Designing a nanobody against ImpM

The target is ImpM, a type VI secretion system protein from Burkholderiaceae.

Target sequence: MNAREQIDAGFYGKVRTHGDFVGRGLSDAFVRRWDAWLQRGLLAARTRYPDDWLDRYLAMPVWRFSACASVADECACTGVLMPGIDAVGRYFPFAIARRIDGEPRGGASPWHDEACALALSTLAPSFSLKAFEARLAALSARPFGCVACDSGSAWWTERGAPHRHDGALDADLFLHLLDDAA

Starting nanobody, numbered sequentially rather than by an antibody scheme: EVKLVESGGGLVQPGGSLRLSCAASGGFSDITLDGWYRQTPGKQRDLVADILSSGSTNYGDSVKGRFTISRDNTKNTVYLQMNSLKPEDTAVYYCARLDLGTRNPLQGVKEYWGQGTQVTVSS

Predicted structure:
């Protein structure tokens, strides 16, 4: 049952219905690394683009990603990242992610398209976290493939070639995700 | 400019069936989440079922096994087949569309609603 032991997808970030971070289904290690990376990334964006960092953040598309083991989590993982906002207007990205047994492989897949749609649904005025979690559970049961990453992470949208980033998730990666929005 | 027009509501006896349709016109997106919600007086709208443009479906617990949501992409229409209807299914049913085809998530996700259609299940 190796390939059939599905590791449920989880989420972390800010959504319009809550005044603080929401998250479920991701390891503590993932959340700590991910949160730290994005906090540093947002700070770097404000420093690098003091006059227009927010315009760039608002223009950021939903990024699909895969990350090798020890980059975002102990195991490899894949998911989506998008700009998020909480109930009081504070910005922080929202992510859906799932653990991979082994290495990322199989190429881009419909799983990521559905994950993007689900992440985008958190921005609807009628958004319900309860309904979102039900849809996320259904998504977790589906097979997936993802873009390979050799020694870091890979990031892609519906357009262009995937961006490969060597090593740890860092501020330069986050700045790239903002700059490539155009 | 997106318009959603519901049809198919009405009065039906317990155990009966109805088919609701939601025809969308106006602007089109390749990526949508379409759904049916229902509301009784004094209560919030509850999700009945939804369907992604990819075909993936989700159902509220009280309707699983009795209701089926489907989509005809050539007609840009979403259907709700309601079987084994119960008095508890009596409500105004609304269709809704989330347009998810935006490049700019925080500025571009749009939500559209139909005007609602009454479904009454009564002896």
């Amino acid at each position: 049952m190796n390939a059939r032991e599905q590791i449920d997808a989880g989420f972390y970030g800010k959504v319009r219905t809550h005044g603080d971070f929401v998250g479920r289904g991701l390891s503590d290690a993932f959340v700590r690394r991910w949160d730290a990376w994005l906090q540093r990334g947002l700070l770097a964006a404000r420093t690098r683009y003091p006059d227009d960092w927010l315009d760039r953040y608002l223009a950021m598309p939903v990024w699909r990603f895969s990350a090798c083991a020890s980059v975002a989590d102990e195991c490899a993982c894949t998911g989506v990242l998008m700009p998020g906002i909480d109930a009081v207007g504070r910005y922080f990205p929202f992510a859906i992610a799932r653990r991979i047994d082994g290495e990322p492989r199989g190429g881009a897949s419909p799983w990521h398209d559905e994950a993007c749609a689900l992440a985008l649904s958190t921005l609807a005025p009628s958004f319900s976290l309860k309904a979102f979690e039900a849809r996320l559970a259904a998504l977790s049961a589906r097979p997936f493939g993802c873009v390979a990453c050799d020694s870091g992470s890979a990031w892609w949208t519906e357009r262009g070639a995937p961006h490969r980033h060597d090593g740890a998730l860092d501020a330069d990666l986050f700045l790239h995700l903002l700059d490539d929005a155009a | 400019e997106v318009k959603l027009v519901e049809s198919g509501g009405g009065l039906v006896q317990p155990g009966g069936s109805l088919r609701l349709s939601c025809a969308a016109s106006g602007g089109f997106s390749d990526i949508t989440l379409d759904g049916w919600y229902r509301q009784t007086p004094g209560k919030q709208r509850d999700l009945v079922a939804d369907i992604l443009s990819s075909g993936s479906t989700n159902y509220g617990d009280s309707v699983k096994g009795r209701f089926t949501i489907s989509r005809d992409n050539t007609k840009n229409t979403v259907y709700l087949q309601m079987n084994s209807l119960k008095p508890e299914d009596t409500a105004v049913y609304y269709c809704a569309r989330l347009d998810l085809g935006t490049r700019n998530p925080l500025q571009g996700v749009k939500e559209y609603w139909g005007q609602g259609t009454q479904v009454t299940v009564s002896s």

All structures and binding outcomes here are computed predictions, with no experiment behind them.

The first design changes the binder's Leu100 to Phe in CDR3, where the leucine rests against the target's helical residues Ala117 and Leu120. With this replacement, the nanobody is predicted to bind much more tightly. Phe100 stays on Leu120, while the binder's Ile31 now meets Ala117 and Leu120 and its framework Tyr37 forms a hydrogen bond with the target's Ser126. Some CDR2 contacts with the target's Glu114 and Arg135 are lost. The larger ring may seat the whole binder more favorably against the helix. This design becomes the template, the best so far and the basis for further replacements.

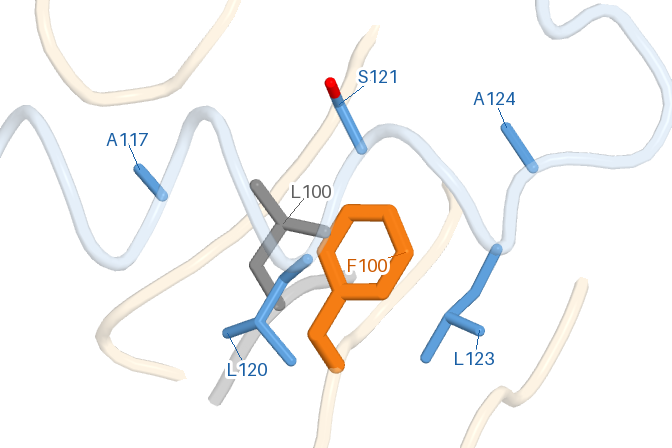
Leu100 to Phe near the target's Ala117, Leu120 and Ala124, with the old side chain gray, the new one orange and target residues blue. In every panel, a dashed line is a polar contact in that particular model; only those that persist from model to model count as bonds in the text.

The next design changes Phe100 to Tyr, adding a hydroxyl to the ring that lies on the target's Leu120. Put simply, the nanobody is expected to stick far less tightly. Tyr100 still touches Leu120, but the binder's Leu106 loses the target's Gly84 and Tyr91, and its Val109 loses Leu123. A hydroxyl is costly to bury without a partner, and accommodating it may displace the rest of the loop. The template keeps Phe100.

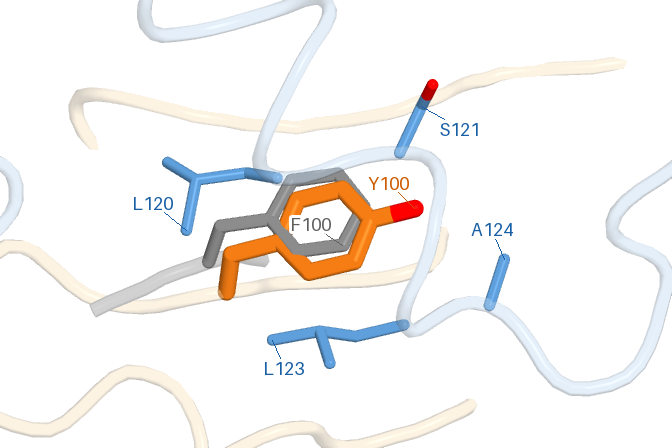
Phe100 to Tyr beside the target's Leu120, Ser121, Leu123 and Ala124.

Two replacements now come together, Leu52 to Trp in CDR2 and Pro105 to Gly in CDR3. Leu52 contacts the target's Ala117, Leu118 and Arg135, while Pro105 sits against its Pro61, Pro83 and Leu120. In terms of predicted binding, the pair makes the nanobody far inferior to the template. No reliable bound arrangement emerges, so there are no new contacts to read. Tryptophan may be too bulky, and glycine may cost the loop both stiffness and nonpolar surface, but their effects cannot be separated. Neither is kept.

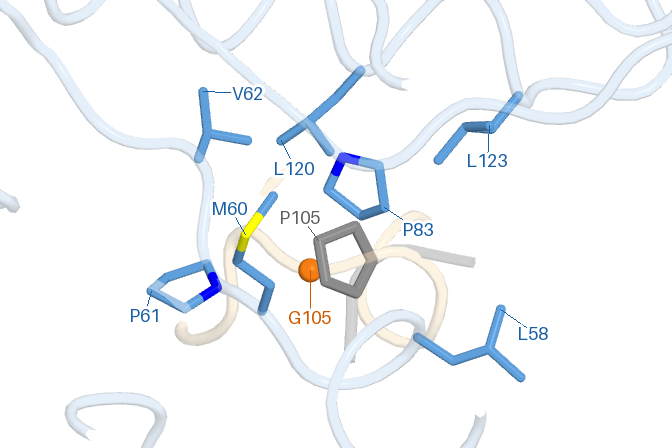
Pro105 to Gly among the target's Pro61, Val62, Pro83 and Leu120.

In CDR1, Ile31 to Val shortens a side chain that leans on the target's Ala117 and Leu120. This design is predicted to bind about as well as the template. Valine reaches the same residues, which suggests that the extra carbon of isoleucine matters little here. Ile31 stays.

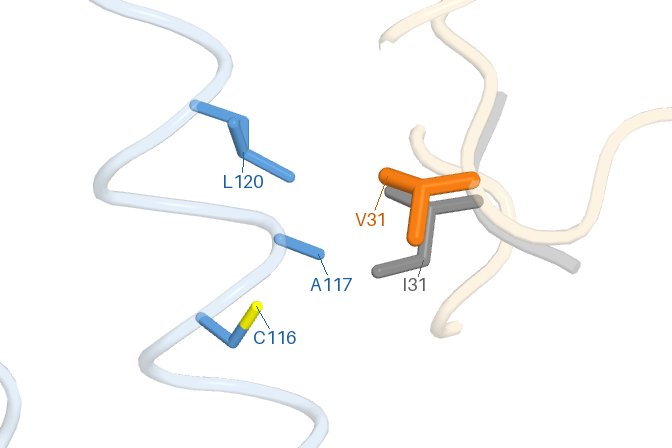
Ile31 to Val next to the target's Cys116, Ala117 and Leu120.

Back in CDR3, Thr102 to Leu replaces a residue that only grazes the target's Pro61, Val62, Leu120 and Glu158. In short, the modelled nanobody sticks more tightly. Leu102 fits against the target's Val62, Cys116 and Glu158, and its backbone forms a hydrogen bond with that of Val62. Nearby, the binder's Arg103 gains contact with Pro61 and a hydrogen bond to Thr157, while its Pro105 trades Leu120 for Val62. The longer nonpolar side chain probably fills space that threonine leaves open and helps the two backbones pair. This design becomes the template.

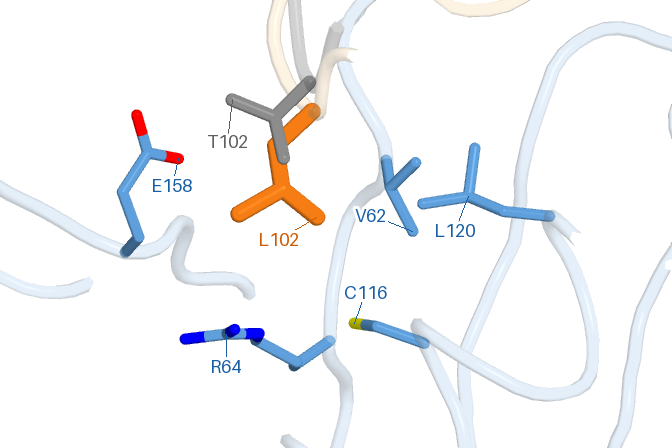
Thr102 to Leu with the target's Val62, Cys116, Leu120 and Glu158.

The following design changes Ser56 to Tyr in CDR2. The serine lies against the target's Arg135 and makes hydrogen bonds to it, including one involving backbone. As far as binding goes, the prediction puts this design well below the template. Tyr56 retains the backbone bond and contact with Arg135, forms a hydrogen bond with the target's Glu114, and reaches its Ala138 and Leu139. The other hydrogen bond to Arg135 is gone, which may matter, though the contacts do not fully explain so large a drop. Touching more of the target need not improve a design, and Ser56 stays.

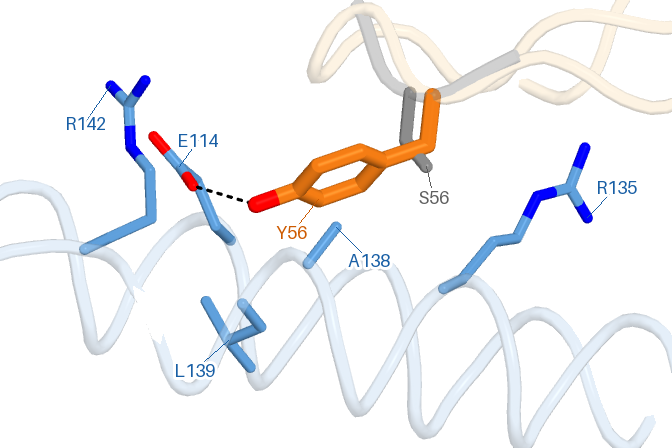
Ser56 to Tyr near the target's Glu114, Arg135, Ala138 and Leu139.

Another design pairs Arg103 to Thr with Val109 to Leu, both in CDR3. On the target, Arg103 touches Pro61, hydrogen-bonds to Thr157 and forms a salt bridge with Glu158, although it also lies near the like-charged Arg159. Val109 rests on the target's Leu123. With these replacements, the nanobody is predicted to bind more loosely. Thr103 only skims the target's Ala59, Met60, Pro61 and Arg159, and Leu109 hardly meets Leu123 and Pro125. The binder's Phe100 gains Ser121, while its Leu106 loses Gly84. Both replaced positions give up firm contacts, so either could contribute. The template is unchanged.

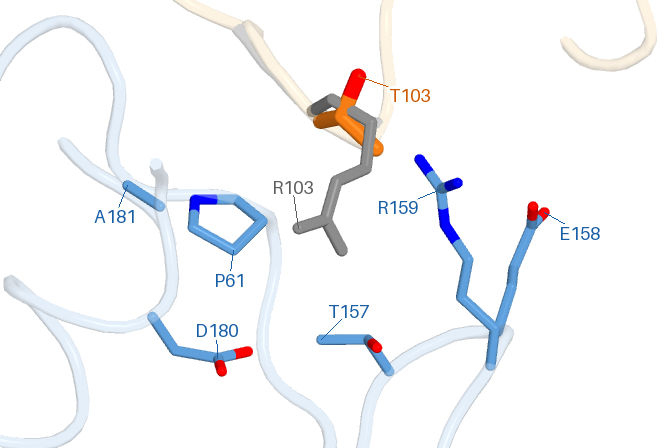
Arg103 to Thr beside the target's Pro61, Thr157, Glu158 and Arg159.

Leu106 to Asp alters a CDR3 residue nestled among the target's Leu58, Pro83, Gly84, Tyr91 and Leu123. Put simply, the nanobody is expected to stick much less tightly. It can no longer be placed on the target with confidence. The likely reason is that this pocket is largely nonpolar: aspartate would have to shed water to enter it, and would offer little of leucine's hydrophobic surface. Leu106 is retained.

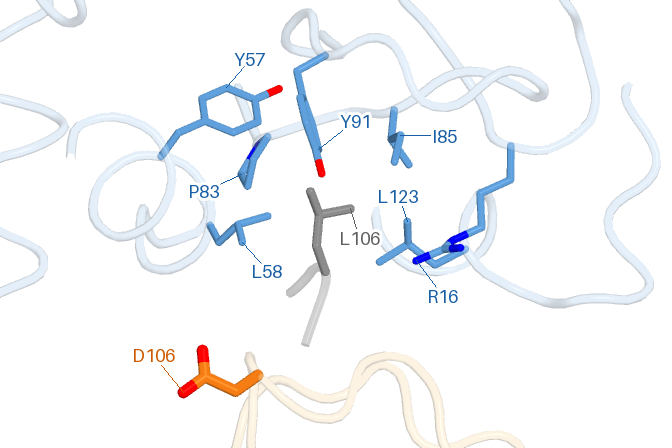
Leu106 to Asp, laid onto the template's pose, among the target's Leu58, Pro83, Ile85, Tyr91 and Leu123.

In CDR2, Asp50 to Phe replaces a residue that meets the target's Arg135 through a salt bridge and a backbone hydrogen bond. In terms of computed binding, this design is far inferior to the template. It yields no trustworthy model of the complex. Phenylalanine cannot pair with the arginine's charge, and its ring may also crowd the site. Asp50 remains.

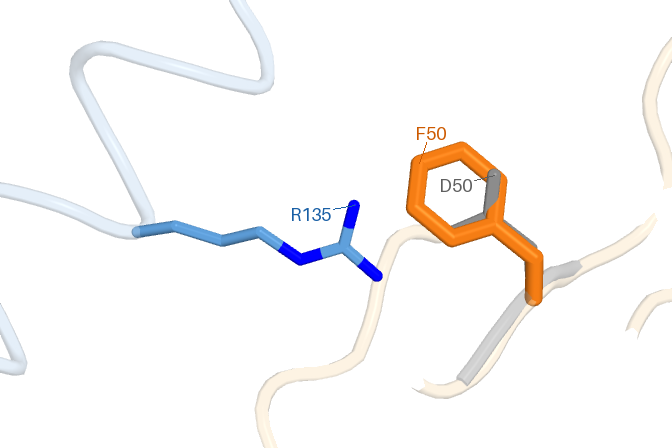
Asp50 to Phe, laid onto the template's pose, beside the target's Arg135.

Next comes Pro105 to Ile in CDR3, where the proline now contacts the target's Val62 and Pro83. The resulting nanobody is predicted to bind more loosely. Ile105 reaches the target's Pro61, Pro83, Leu120 and Leu123. The binder's Asn104 also gains a backbone hydrogen bond with Leu58, and its Leu106 gains Ile85. However, the binder's Leu102 loses its backbone bond to Val62 and its fit against Val62 and Cys116. Proline restricts the backbone, so it may hold the loop in the shape that Leu102 needs. The template keeps Pro105.

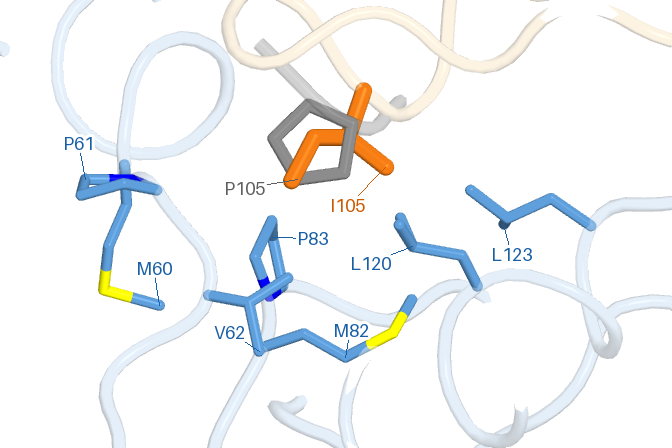
Pro105 to Ile with the target's Pro61, Val62, Pro83, Leu120 and Leu123.

Leu33 to Ile in CDR1 is then combined with Leu102 to Ile in CDR3. Leu33 only brushes the target's Ala124 and Arg135, whereas Leu102 has its backbone bond to Val62 and contacts Val62, Cys116 and Glu158. In plain terms, the modelled nanobody sticks far less tightly. Ile33 meets the target's Ser121, but Ile102 keeps only a faint contact with Glu158. The binder's Arg103 loses its salt bridge and its Ser56 no longer rests against Arg135, although Asn58, Pro105 and Leu106 on the binder gain contacts. Isoleucine, like threonine, branches next to the backbone, a shape that may suit position 102 poorly. A contribution from position 33 cannot be excluded, and both replacements are dropped.

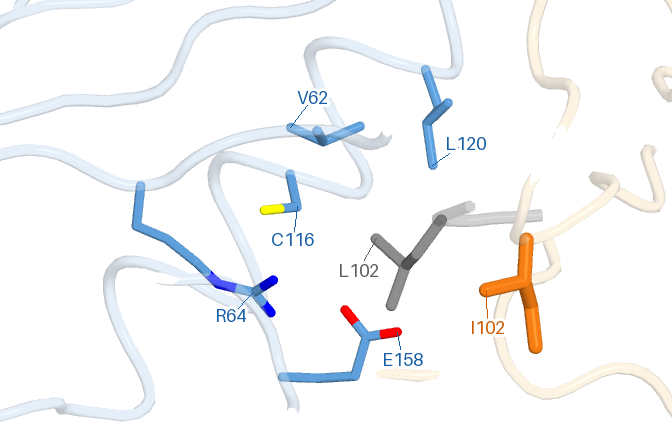
Leu102 to Ile near the target's Val62, Cys116, Leu120 and Glu158.

The next design joins Gly101 to Ser with Arg103 to Thr in CDR3. Gly101 lightly touches the target's Leu120, and Arg103 engages its Pro61, Thr157 and Glu158. For predicted binding, this design is about on par with the template. Ser101 still scarcely meets Leu120, and Thr103 makes only glancing contacts. The binder's Pro105 gains Pro61, its Leu106 loses Gly84 and Tyr91, and its Asp30 comes near the like-charged Glu158. These contacts do not explain why the design holds level. Neither replacement is carried forward.

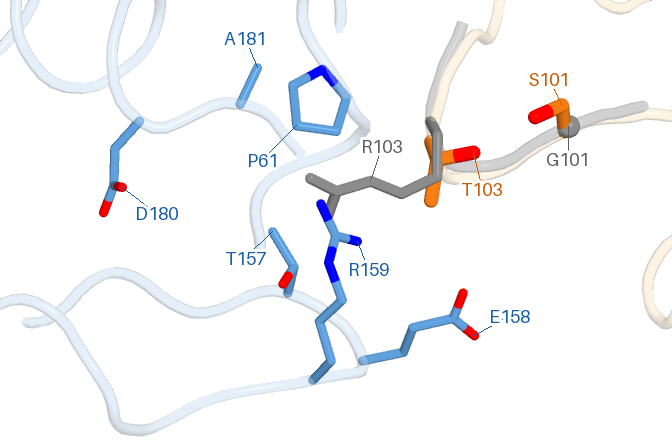
Arg103 to Thr and Gly101 to Ser, with the target's Pro61, Thr157, Glu158 and Arg159.

Thr57 to Glu places a negative charge at a CDR2 position that only just reaches the target's Arg135. The nanobody is predicted to bind much as the template does. Glu57 remains at the margin of Arg135 and forms no salt bridge. An opposite charge nearby apparently adds little unless it is positioned to pair. Thr57 stays.

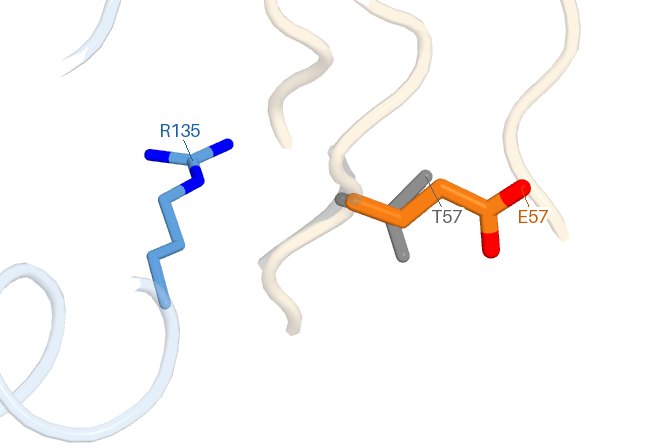
Thr57 to Glu near the target's Arg135.

Arg103 to Thr is now made alone, replacing the side chain that contacts the target's Pro61, Thr157 and Glu158. Put simply, the nanobody is expected to stick much less tightly. Thr103 has no consistent contact with the target, and the binder's Leu102 loses Cys116. Loss of the salt bridge and hydrogen bond is a plausible cause. Yet the same replacement costs less alongside Leu109 and about nothing alongside Ser101, so the value of arginine seems to depend on the rest of the loop. The template keeps Arg103.

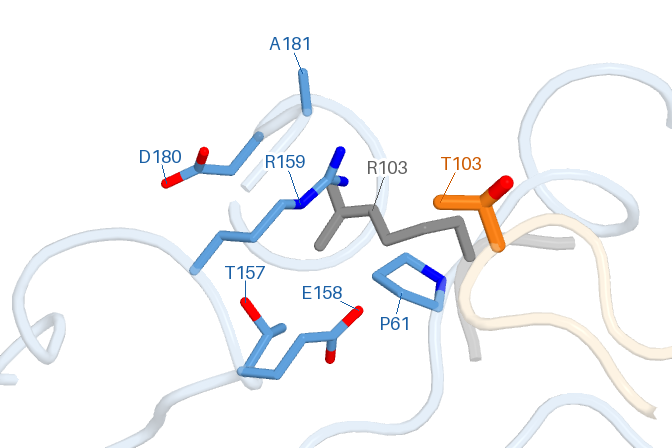
Arg103 to Thr beside the target's Pro61, Thr157, Glu158, Arg159 and Asp180.

Another CDR3 design combines Leu98 to Val with Asn104 to Arg. Leu98 lies against the target's Ala124 and Pro125, while Asn104 grazes its Leu58 and Ala59. In terms of predicted binding, the pair makes the nanobody superior to the template. Val98 keeps the same partners, and Arg104 forms a salt bridge with the target's Asp55 and rests on Ala59. The binder's Phe100 gains Ser121 and Ala124, and its Arg103 gains a salt bridge with Asp180. The new charge pairs may help, and the smaller valine may let the loop settle closer, but neither replacement is tested alone. Both are kept.

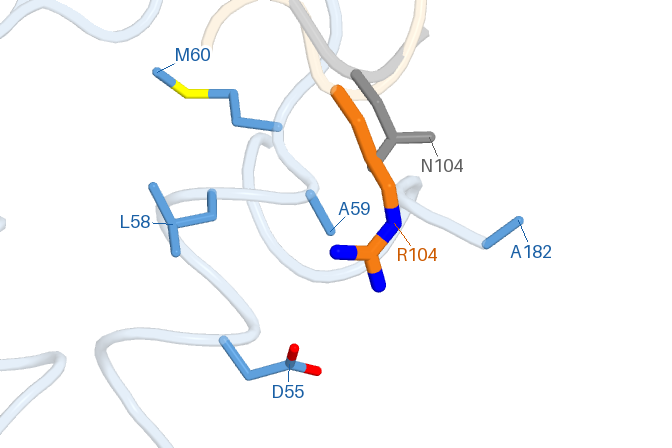
Asn104 to Arg with the target's Asp55, Leu58 and Ala59.

This last design is the best overall. It carries Leu98 to Val, Leu100 to Phe, Thr102 to Leu and Asn104 to Arg, has a confidently modelled interface, and is predicted to bind far better than the starting nanobody.

Final sequence: EVKLVESGGGLVQPGGSLRLSCAASGGFSDITLDGWYRQTPGKQRDLVADILSSGSTNYGDSVKGRFTISRDNTKNTVYLQMNSLKPEDTAVYYCARVDFGLRRPLQGVKEYWGQGTQVTVSS

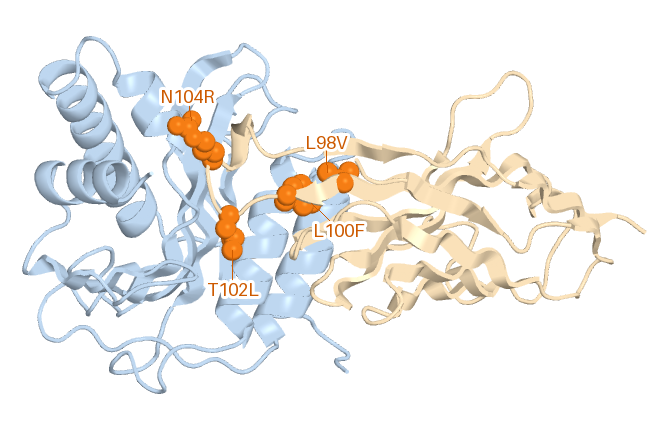
The whole final complex, with the target pale blue, the binder pale orange and the side chains that differ from the start as orange spheres.

Against ImpM, the predictions favor a CDR3 whose nonpolar side chains closely match the target's shape. They prefer Phe100 on the helix around the target's Leu120, Leu102 against Val62 and Cys116 with its backbone paired to Val62, Pro105 beside Pro83, and Leu106 in the pocket lined by Leu58, Ile85, Tyr91 and Leu123. Alongside this core, the best design sets arginines at binder positions 103 and 104 against the target's acidic Glu158, Asp180 and Asp55, with valine at 98. In CDR2, the predictions favor the small polar Asp50 and Ser56 facing the target's Arg135. Binder position 31 accepts isoleucine or valine, and position 57 threonine or glutamate.

The predictions disfavor a hydroxyl on the ring at binder position 100, a negative charge at 106, aromatic rings at 50 or 56, isoleucine in place of Pro105, and threonine as a lone replacement at 103. Less certainly, because they come from paired replacements, they also argue against isoleucine at 102, tryptophan at 52 and glycine at 105.